The target is a transcriptional regulator from Stenotrophomonas, or possibly one domain of it.

Target sequence: MSYEYRLVFDHASVARRVMQVLAADAACVGRQGADLWLKDPGLHSDADYDVRLTCEGECSLWLQVQLRSDYLHALLHDALDGASVLCHEEGNVSEAVTLRAVFCIR

Starting nanobody, numbered sequentially along the chain: QVQLVETGGGLVQPGGSLKLSCAASGSISSLNNMGWYRQAPGKQRELVATMFRRGTIVSEDSVKGRFTISRDNAKNTVYLQMNSLKPEDTAVYYCNAAELAINAENYWGQGTQVTVSS

Predicted complex (target, then binder):
Amino acid sequence: MSYEYRLVFDHASVARRVMQVLAADAACVGRQGADLWLKDPGLHSDADYDVRLTCEGECSLWLQVQLRSDYLHALLHDALDGASVLCHEEGNVSEAVTLRAVFCIR
Amino acid sequence: QVQLVETGGGLVQPGGSLKLSCAASGSISSLNNMGWYRQAPGKQRELVATMFRRGTIVSEDSVKGRFTISRDNAKNTVYLQMNSLKPEDTAVYYCNAAELAINAENYWGQGTQVTVSS
């Protein structure tokens, strides 16, 4: 099942850093402009991507998750480098979820 | 700009141990994840284990309990202690490192052969 989230950052520089760090990582299997296709390098899914990350606004990214990944969570968490992020499920603008809940199986 | 040098590969009997080392040099201003991938003949390169700068470890299920990854951030070196080696661990092991900087890059070593055979 595919889940969609909006990631909102304090500054455009954080969103840009996240995109650049993820695009450079071994998990990035495709990029078209502001759109990244990522696969967990330790999971061998048949999908074209496990996670897709797209620029939405200057301080926001659109995130699609088809397969939850400890690797991709750790990568994004470290790319934040201590910066704040708010994660909202599609259609649920009043509640934020944690970044860990987005990527990890409990 | 960053060079990765692997050492520690070799031939070992099943049940044996090896320790791989990978030292990063050059313009190493802000390495993030450092880790190990392997590629057996006719197979795709696969993650073995990686450690992120903040200490999170991600590893392949088939090596959990047998392989231990560690880092010395002061030396920009990552290690892979491989115990209870099996013939299916036979592969070329590659060091990988990625940066956290603006213009982040991803680096690979030349690889070191690990062969597990009786």

Every structure and every effect on binding described here is computed rather than measured.

The first variant, A104Q in the nanobody's CDR3, is predicted to diminish binding sharply. A104 rests against the target's V21, and with glutamine there the complex can no longer be modelled with confidence. A methyl group suits this nonpolar spot, whereas a longer, polar side chain probably does not fit. The starting nanobody remains the working design.

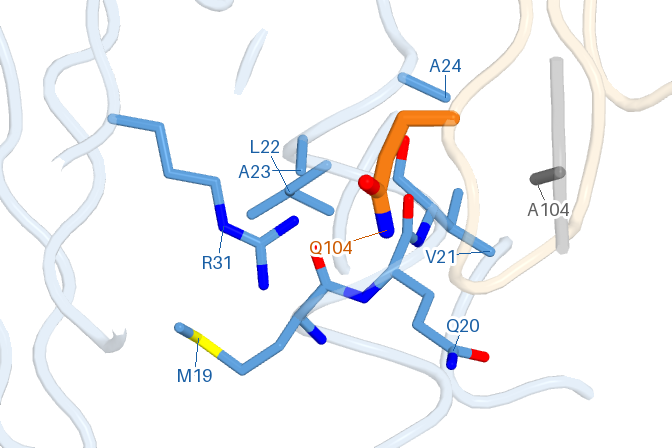
A104Q laid onto the earlier pose near target residues Q20, V21 and A24, with the old side chain in gray, the new one in orange and the target's residues in blue. These views use one predicted model apiece and draw its polar contacts as dashes; only those that persist from model to model count as bonds in the text.

With R53T in CDR2, predicted affinity falls. R53 only grazes the target's D78, yet the threonine variant has no reliable placement. Arginine's reach and positive charge may be useful beside this acidic residue even without close packing, and R53 stays.

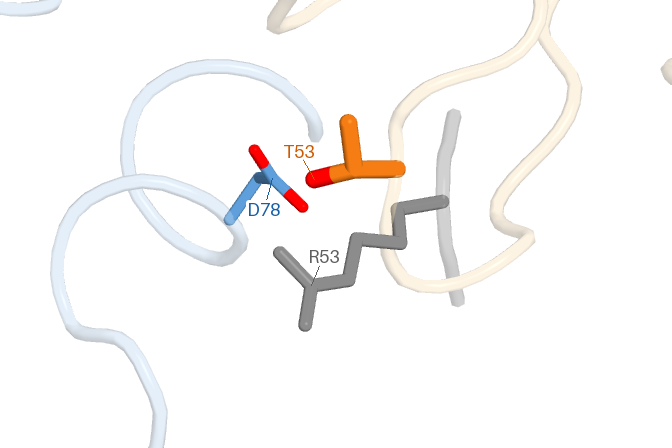
R53T beside the target's D78.

M34I in CDR1 is predicted to boost binding. Neither methionine nor isoleucine keeps steady contact with the target, so the effect is probably indirect, perhaps through the packing that supports the loops. Elsewhere, the binder's R54 gains a backbone hydrogen bond to the target's D78, while the binder's N33 loses its hydrogen bond to the target's Y71. M34I enters the working design.

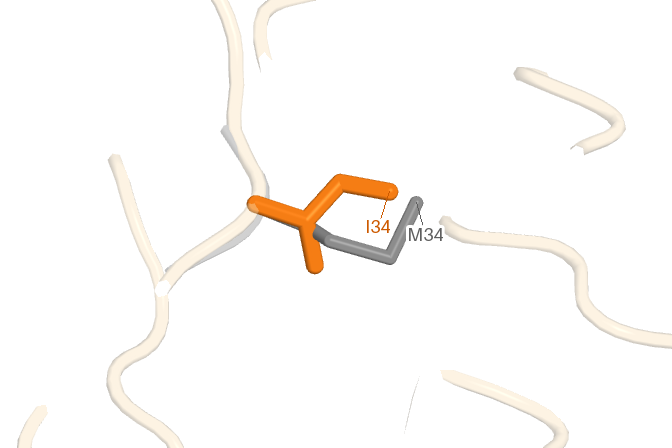
M34I, with no target residue near enough to be drawn.

Predicted affinity falls steeply with A101G in CDR3. A101 lightly touches the target's Q20 and V21, and the glycine variant yields no trustworthy complex. Such faint contacts do not explain the size of the loss. Glycine allows more backbone motion, which may be costly in this particular version of the loop. The variant is set aside.

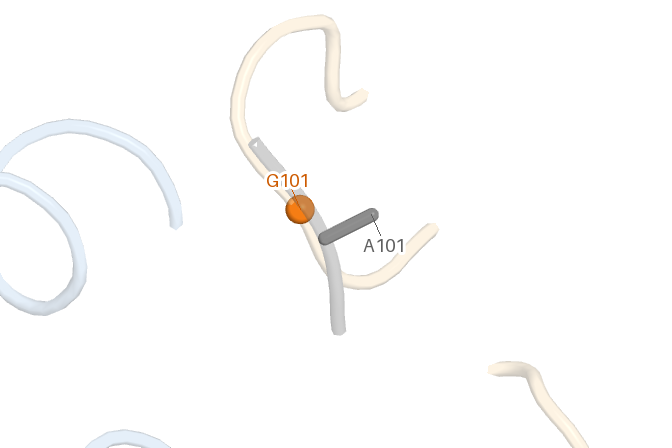
A101G, with no target residue within drawing distance.

R53H+R54H+N96L is predicted to diminish binding greatly. In the working design, R53 and R54 both make backbone hydrogen bonds to the target's D78. R53 also forms a salt bridge with the target's D81, and R54 lies against both aspartates. N96 just reaches the target's A26. The variant cannot be placed reliably and is dropped. Histidine is shorter than arginine and mostly neutral, so it plausibly serves this acidic patch less well, although N96L may share the blame.

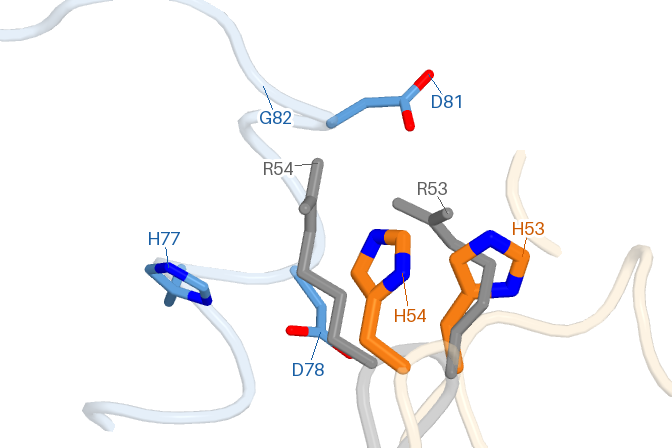
R53H and R54H laid onto the earlier pose, near the target's H77, D78, D81 and G82.

For R54W+N103I+N106R, predicted affinity falls far below that of the working design. Before the change, R54 engages the target's D78 and D81, N103 brushes its Q20, and N106 hydrogen-bonds to the backbone of its A24. Afterward, the binding geometry is uncertain. Tryptophan puts uncharged bulk beside the aspartates, and arginine may be too long to reproduce asparagine's hydrogen bond, but these effects cannot be separated. None of the mutations is kept.

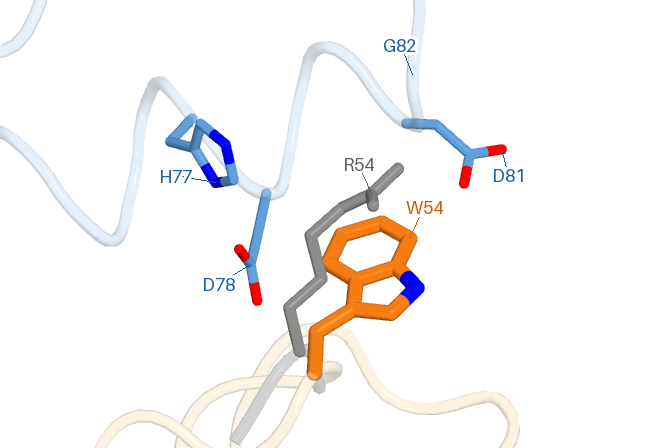
R54W laid onto the earlier pose, with target residues H77, D78, D81 and G82.

N106V alone is predicted to diminish binding severely. Valine's side chain cannot make the hydrogen bond that N106 offers to the backbone of the target's A24, and no dependable complex emerges. This suggests that the polar contact helps hold CDR3 in place at this stage, and that losing it may also have hurt the previous variant. N106 is retained.

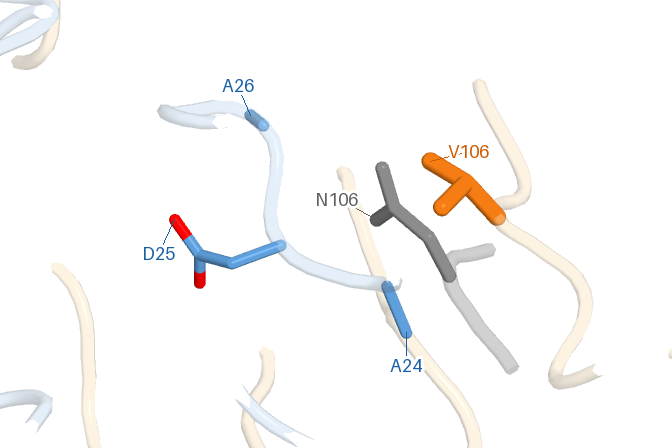
N106V next to the target's A24, D25 and A26.

F52D+L100F+N106S brings a large fall in predicted affinity. F52 sits against Y71, A74, L75 and D78 along a target helix, L100 meets the target's A79 and D81, and N106 bonds to the backbone of its A24. The variant's own contacts are too uncertain to read. Aspartate would bring a negative charge onto a largely nonpolar surface beside D78, phenylalanine may crowd the leucine site, and serine may be too short for the hydrogen bond. Any of these could contribute, and the working design is unchanged.

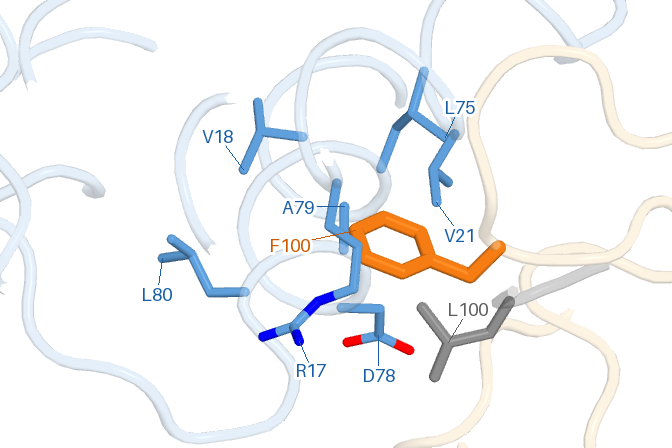
L100F laid onto the earlier pose, among target residues including R17, V21, L75, D78 and A79.

With R54K, predicted affinity falls. R54 packs against the target's D78 and D81 and makes a backbone hydrogen bond to D78, whereas lysine only skims D78, D81 and G82. The binder's T56 also loses contact with the target's A74. Since the charge is preserved, charge alone seems insufficient here, and arginine's broad, flat guanidinium group may fit the surface better. R54 stays.

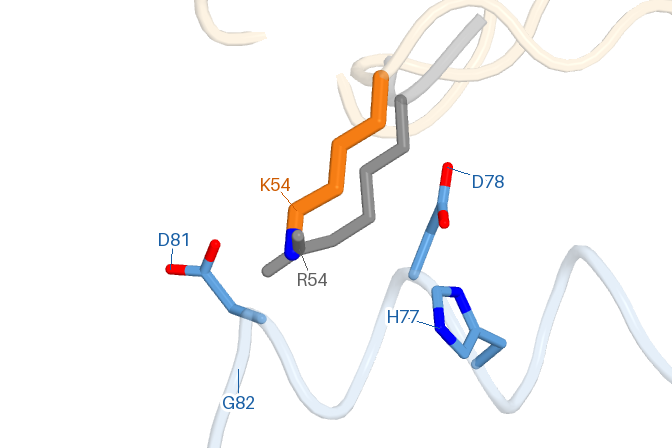
R54K with the target's H77, D78, D81 and G82.

E99D in CDR3 is predicted to diminish binding. E99 makes only glancing contact with the target's V21, but shortening it by a methylene group leaves the nanobody without a well-defined position on the target. The contacts offer no clear explanation, and glutamate is kept.

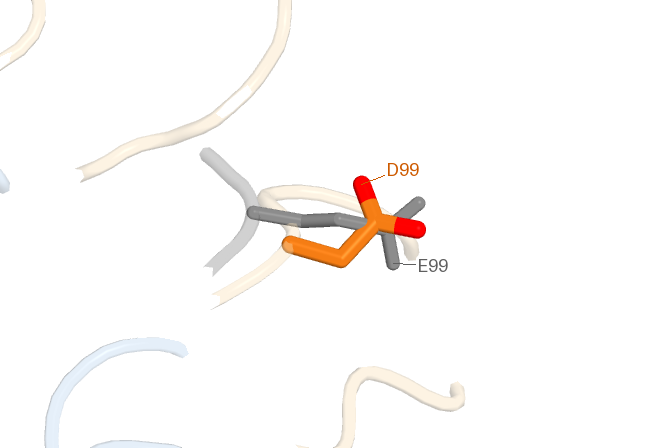
E99D, with no target residue close enough to appear.

Predicted affinity rises with N32L in CDR1. Asparagine lies against the target's V21 and D78, while leucine lies against its L75 and D78. A nonpolar side chain of similar size is probably a better partner for the hydrophobic surface around L75. In addition, the binder's I102 gains contact with the target's R17, although the binder's R54 stops packing against the target's D81. N32L joins M34I in the working design.

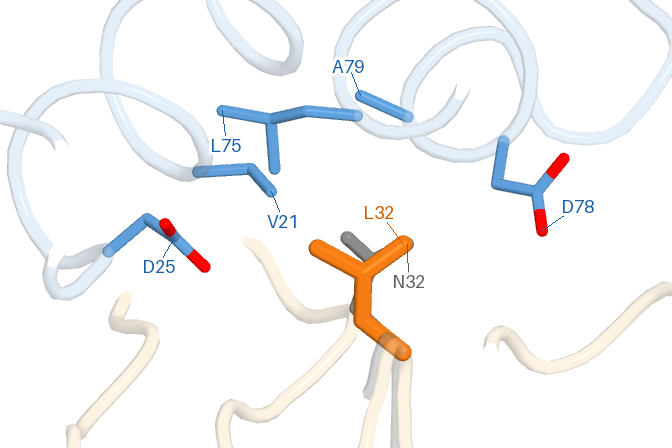
N32L among target residues V21, D25, L75, D78 and A79.

A98G+A101G+I102M, all in CDR3, is predicted to boost binding. Position 98 gives up a faint contact with the target's D25. A101 grazes the target's V21, and G101 lightly touches R17 and Q20 as well. Where I102 rests on the target's R17, M102 covers both R16 and R17, perhaps because flexible methionine can lie along the nonpolar stems of the arginines. The binder's N106 trades its hydrogen bond to the target's A24 for packing against D25, and the binder's L47 loses contact with the target's G42.

All three mutations are carried forward, and none can be credited individually. A101G was strongly unfavorable alone in an earlier working design, so either its effect depends on the surrounding sequence or its companions outweigh its cost.

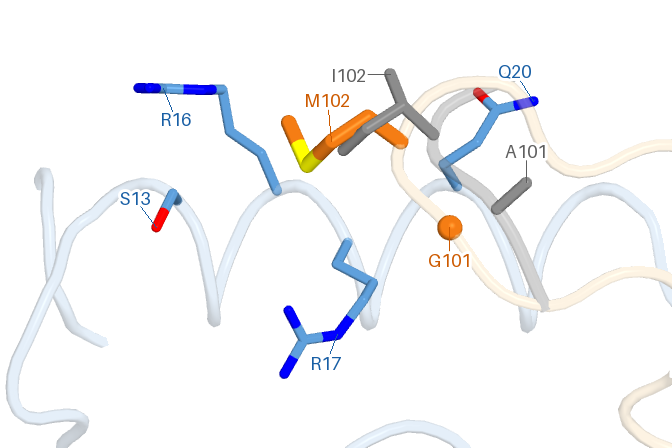
I102M and A101G near the target's S13, R16, R17 and Q20.

G101P makes predicted affinity fall sharply. Of glycine's light contacts with the target's R17, Q20 and V21, proline keeps only R17, and the neighboring M102 loses its packing against the target's R16 and R17. Proline restricts the backbone and probably bends the loop away from that helix. The binder's R54 leaves the target's H77 and gains packing and a salt bridge with D81, which does not make up the loss. G101 stays.

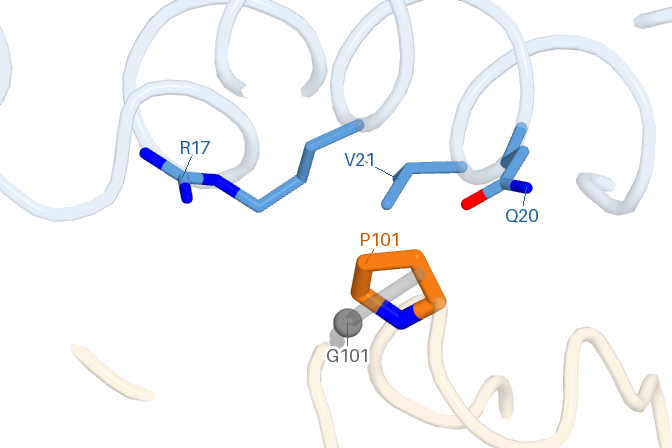
G101P facing target residues R17, Q20 and V21.

F52V in CDR2 is predicted to diminish binding drastically. The phenylalanine ring spans the target's Y71, A74, L75 and D78, and with valine no convincing complex is found. Valine is also hydrophobic, so the site appears to need the ring's size and flat surface as well as its nonpolar character. F52 is retained.

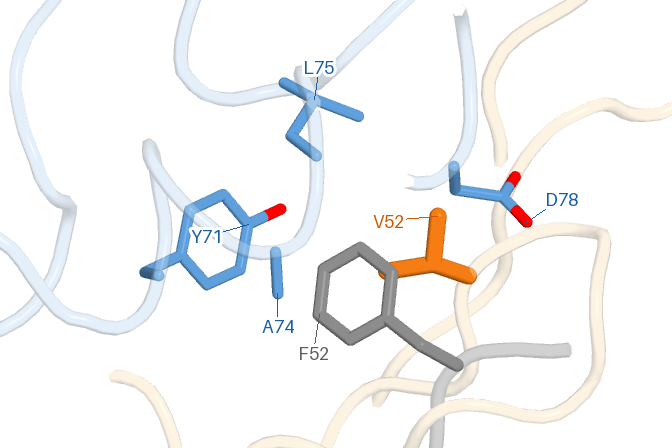
F52V with the target's Y71, A74, L75 and D78.

With L100G, predicted affinity falls a long way. L100 packs against the target's A79 and D81, and removing its side chain leaves the binding mode unresolved. The leucine probably anchors CDR3 to the same helix that CDR2 grips, and glycine may also loosen the loop. The working design keeps L100.

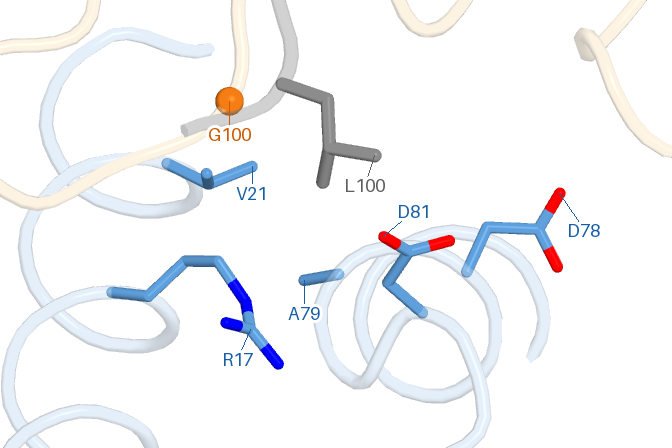
L100G laid onto the earlier pose, near target residues R17, V21, D78, A79 and D81.

L32F+E99I+G101S is predicted to diminish binding. Position 32 moves its contact from the target's D78 to V21, positions 99 and 101 lose their light touches on the target, and the nanobody shifts. Its Q44 gains a hydrogen bond to the target's H44, and its R54 exchanges contact with the target's H77 for packing and a salt bridge with D81. However, the backbone hydrogen bond between the binder's L47 and the target's P41 disappears, as does the packing of the binder's T56 against the target's A74. The larger ring at position 32 may drive the shift, though no variant tests it alone. These mutations are discarded.

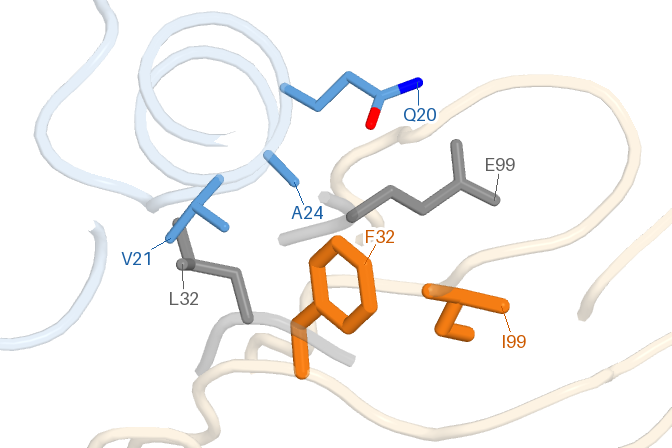
L32F and E99I, with the old binder laid onto the new pose, near the target's Q20, V21 and A24.

The best design overall is N32L+M34I+A98G+A101G+I102M. Its predicted affinity is far above that of the starting nanobody, and its interface is modelled with confidence.

Final sequence: QVQLVETGGGLVQPGGSLKLSCAASGSISSLLNIGWYRQAPGKQRELVATMFRRGTIVSEDSVKGRFTISRDNAKNTVYLQMNSLKPEDTAVYYCNAGELGMNAENYWGQGTQVTVSS

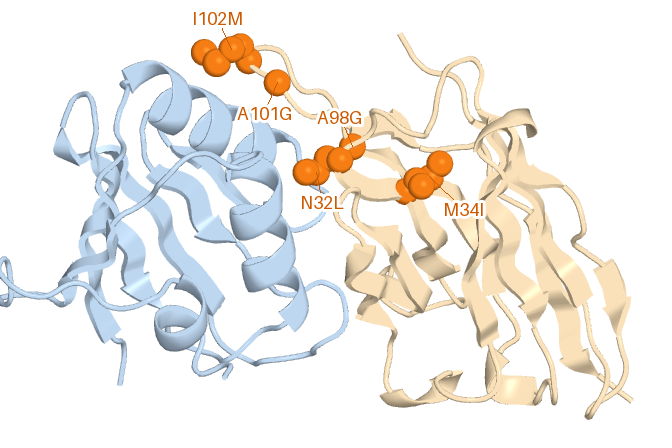
The whole final complex, with the target in pale blue, the binder in pale orange and the side chains that differ from the start as orange spheres.

Against this target, the predictions favor a binder that covers the helix running from D70 to A79 with well-fitted nonpolar side chains. On the binder, that means an aromatic ring at position 52 and leucines at 32 and 100, supported by T50, T56 and V58. Beside the target's acidic D78 and D81, they favor arginine at binder positions 53 and 54, with even lysine falling short at 54.

Along the target's stretch from R16 to D25, the preferred CDR3 has a small A104 against V21, a polar N106 beside D25, and the combination of G98, G101 and M102, which brings methionine onto R16 and R17. In CDR1, N33 hydrogen-bonds to the target's D25, and isoleucine is preferred to methionine at 34 despite making no steady contact. The framework completes the modelled interface through positions that were never varied: Y37 hydrogen-bonds to the target's Y71, E46 to its H44 and L47 to its P41 backbone, while W108 rests on its A26.

The predictions argue against shrinking the binder's F52 or L100, replacing either CDR2 arginine, shortening E99, or placing glutamine at 104, valine at 106 or proline at 101. They support glycine at 101 only in the company of the other changes in the final design.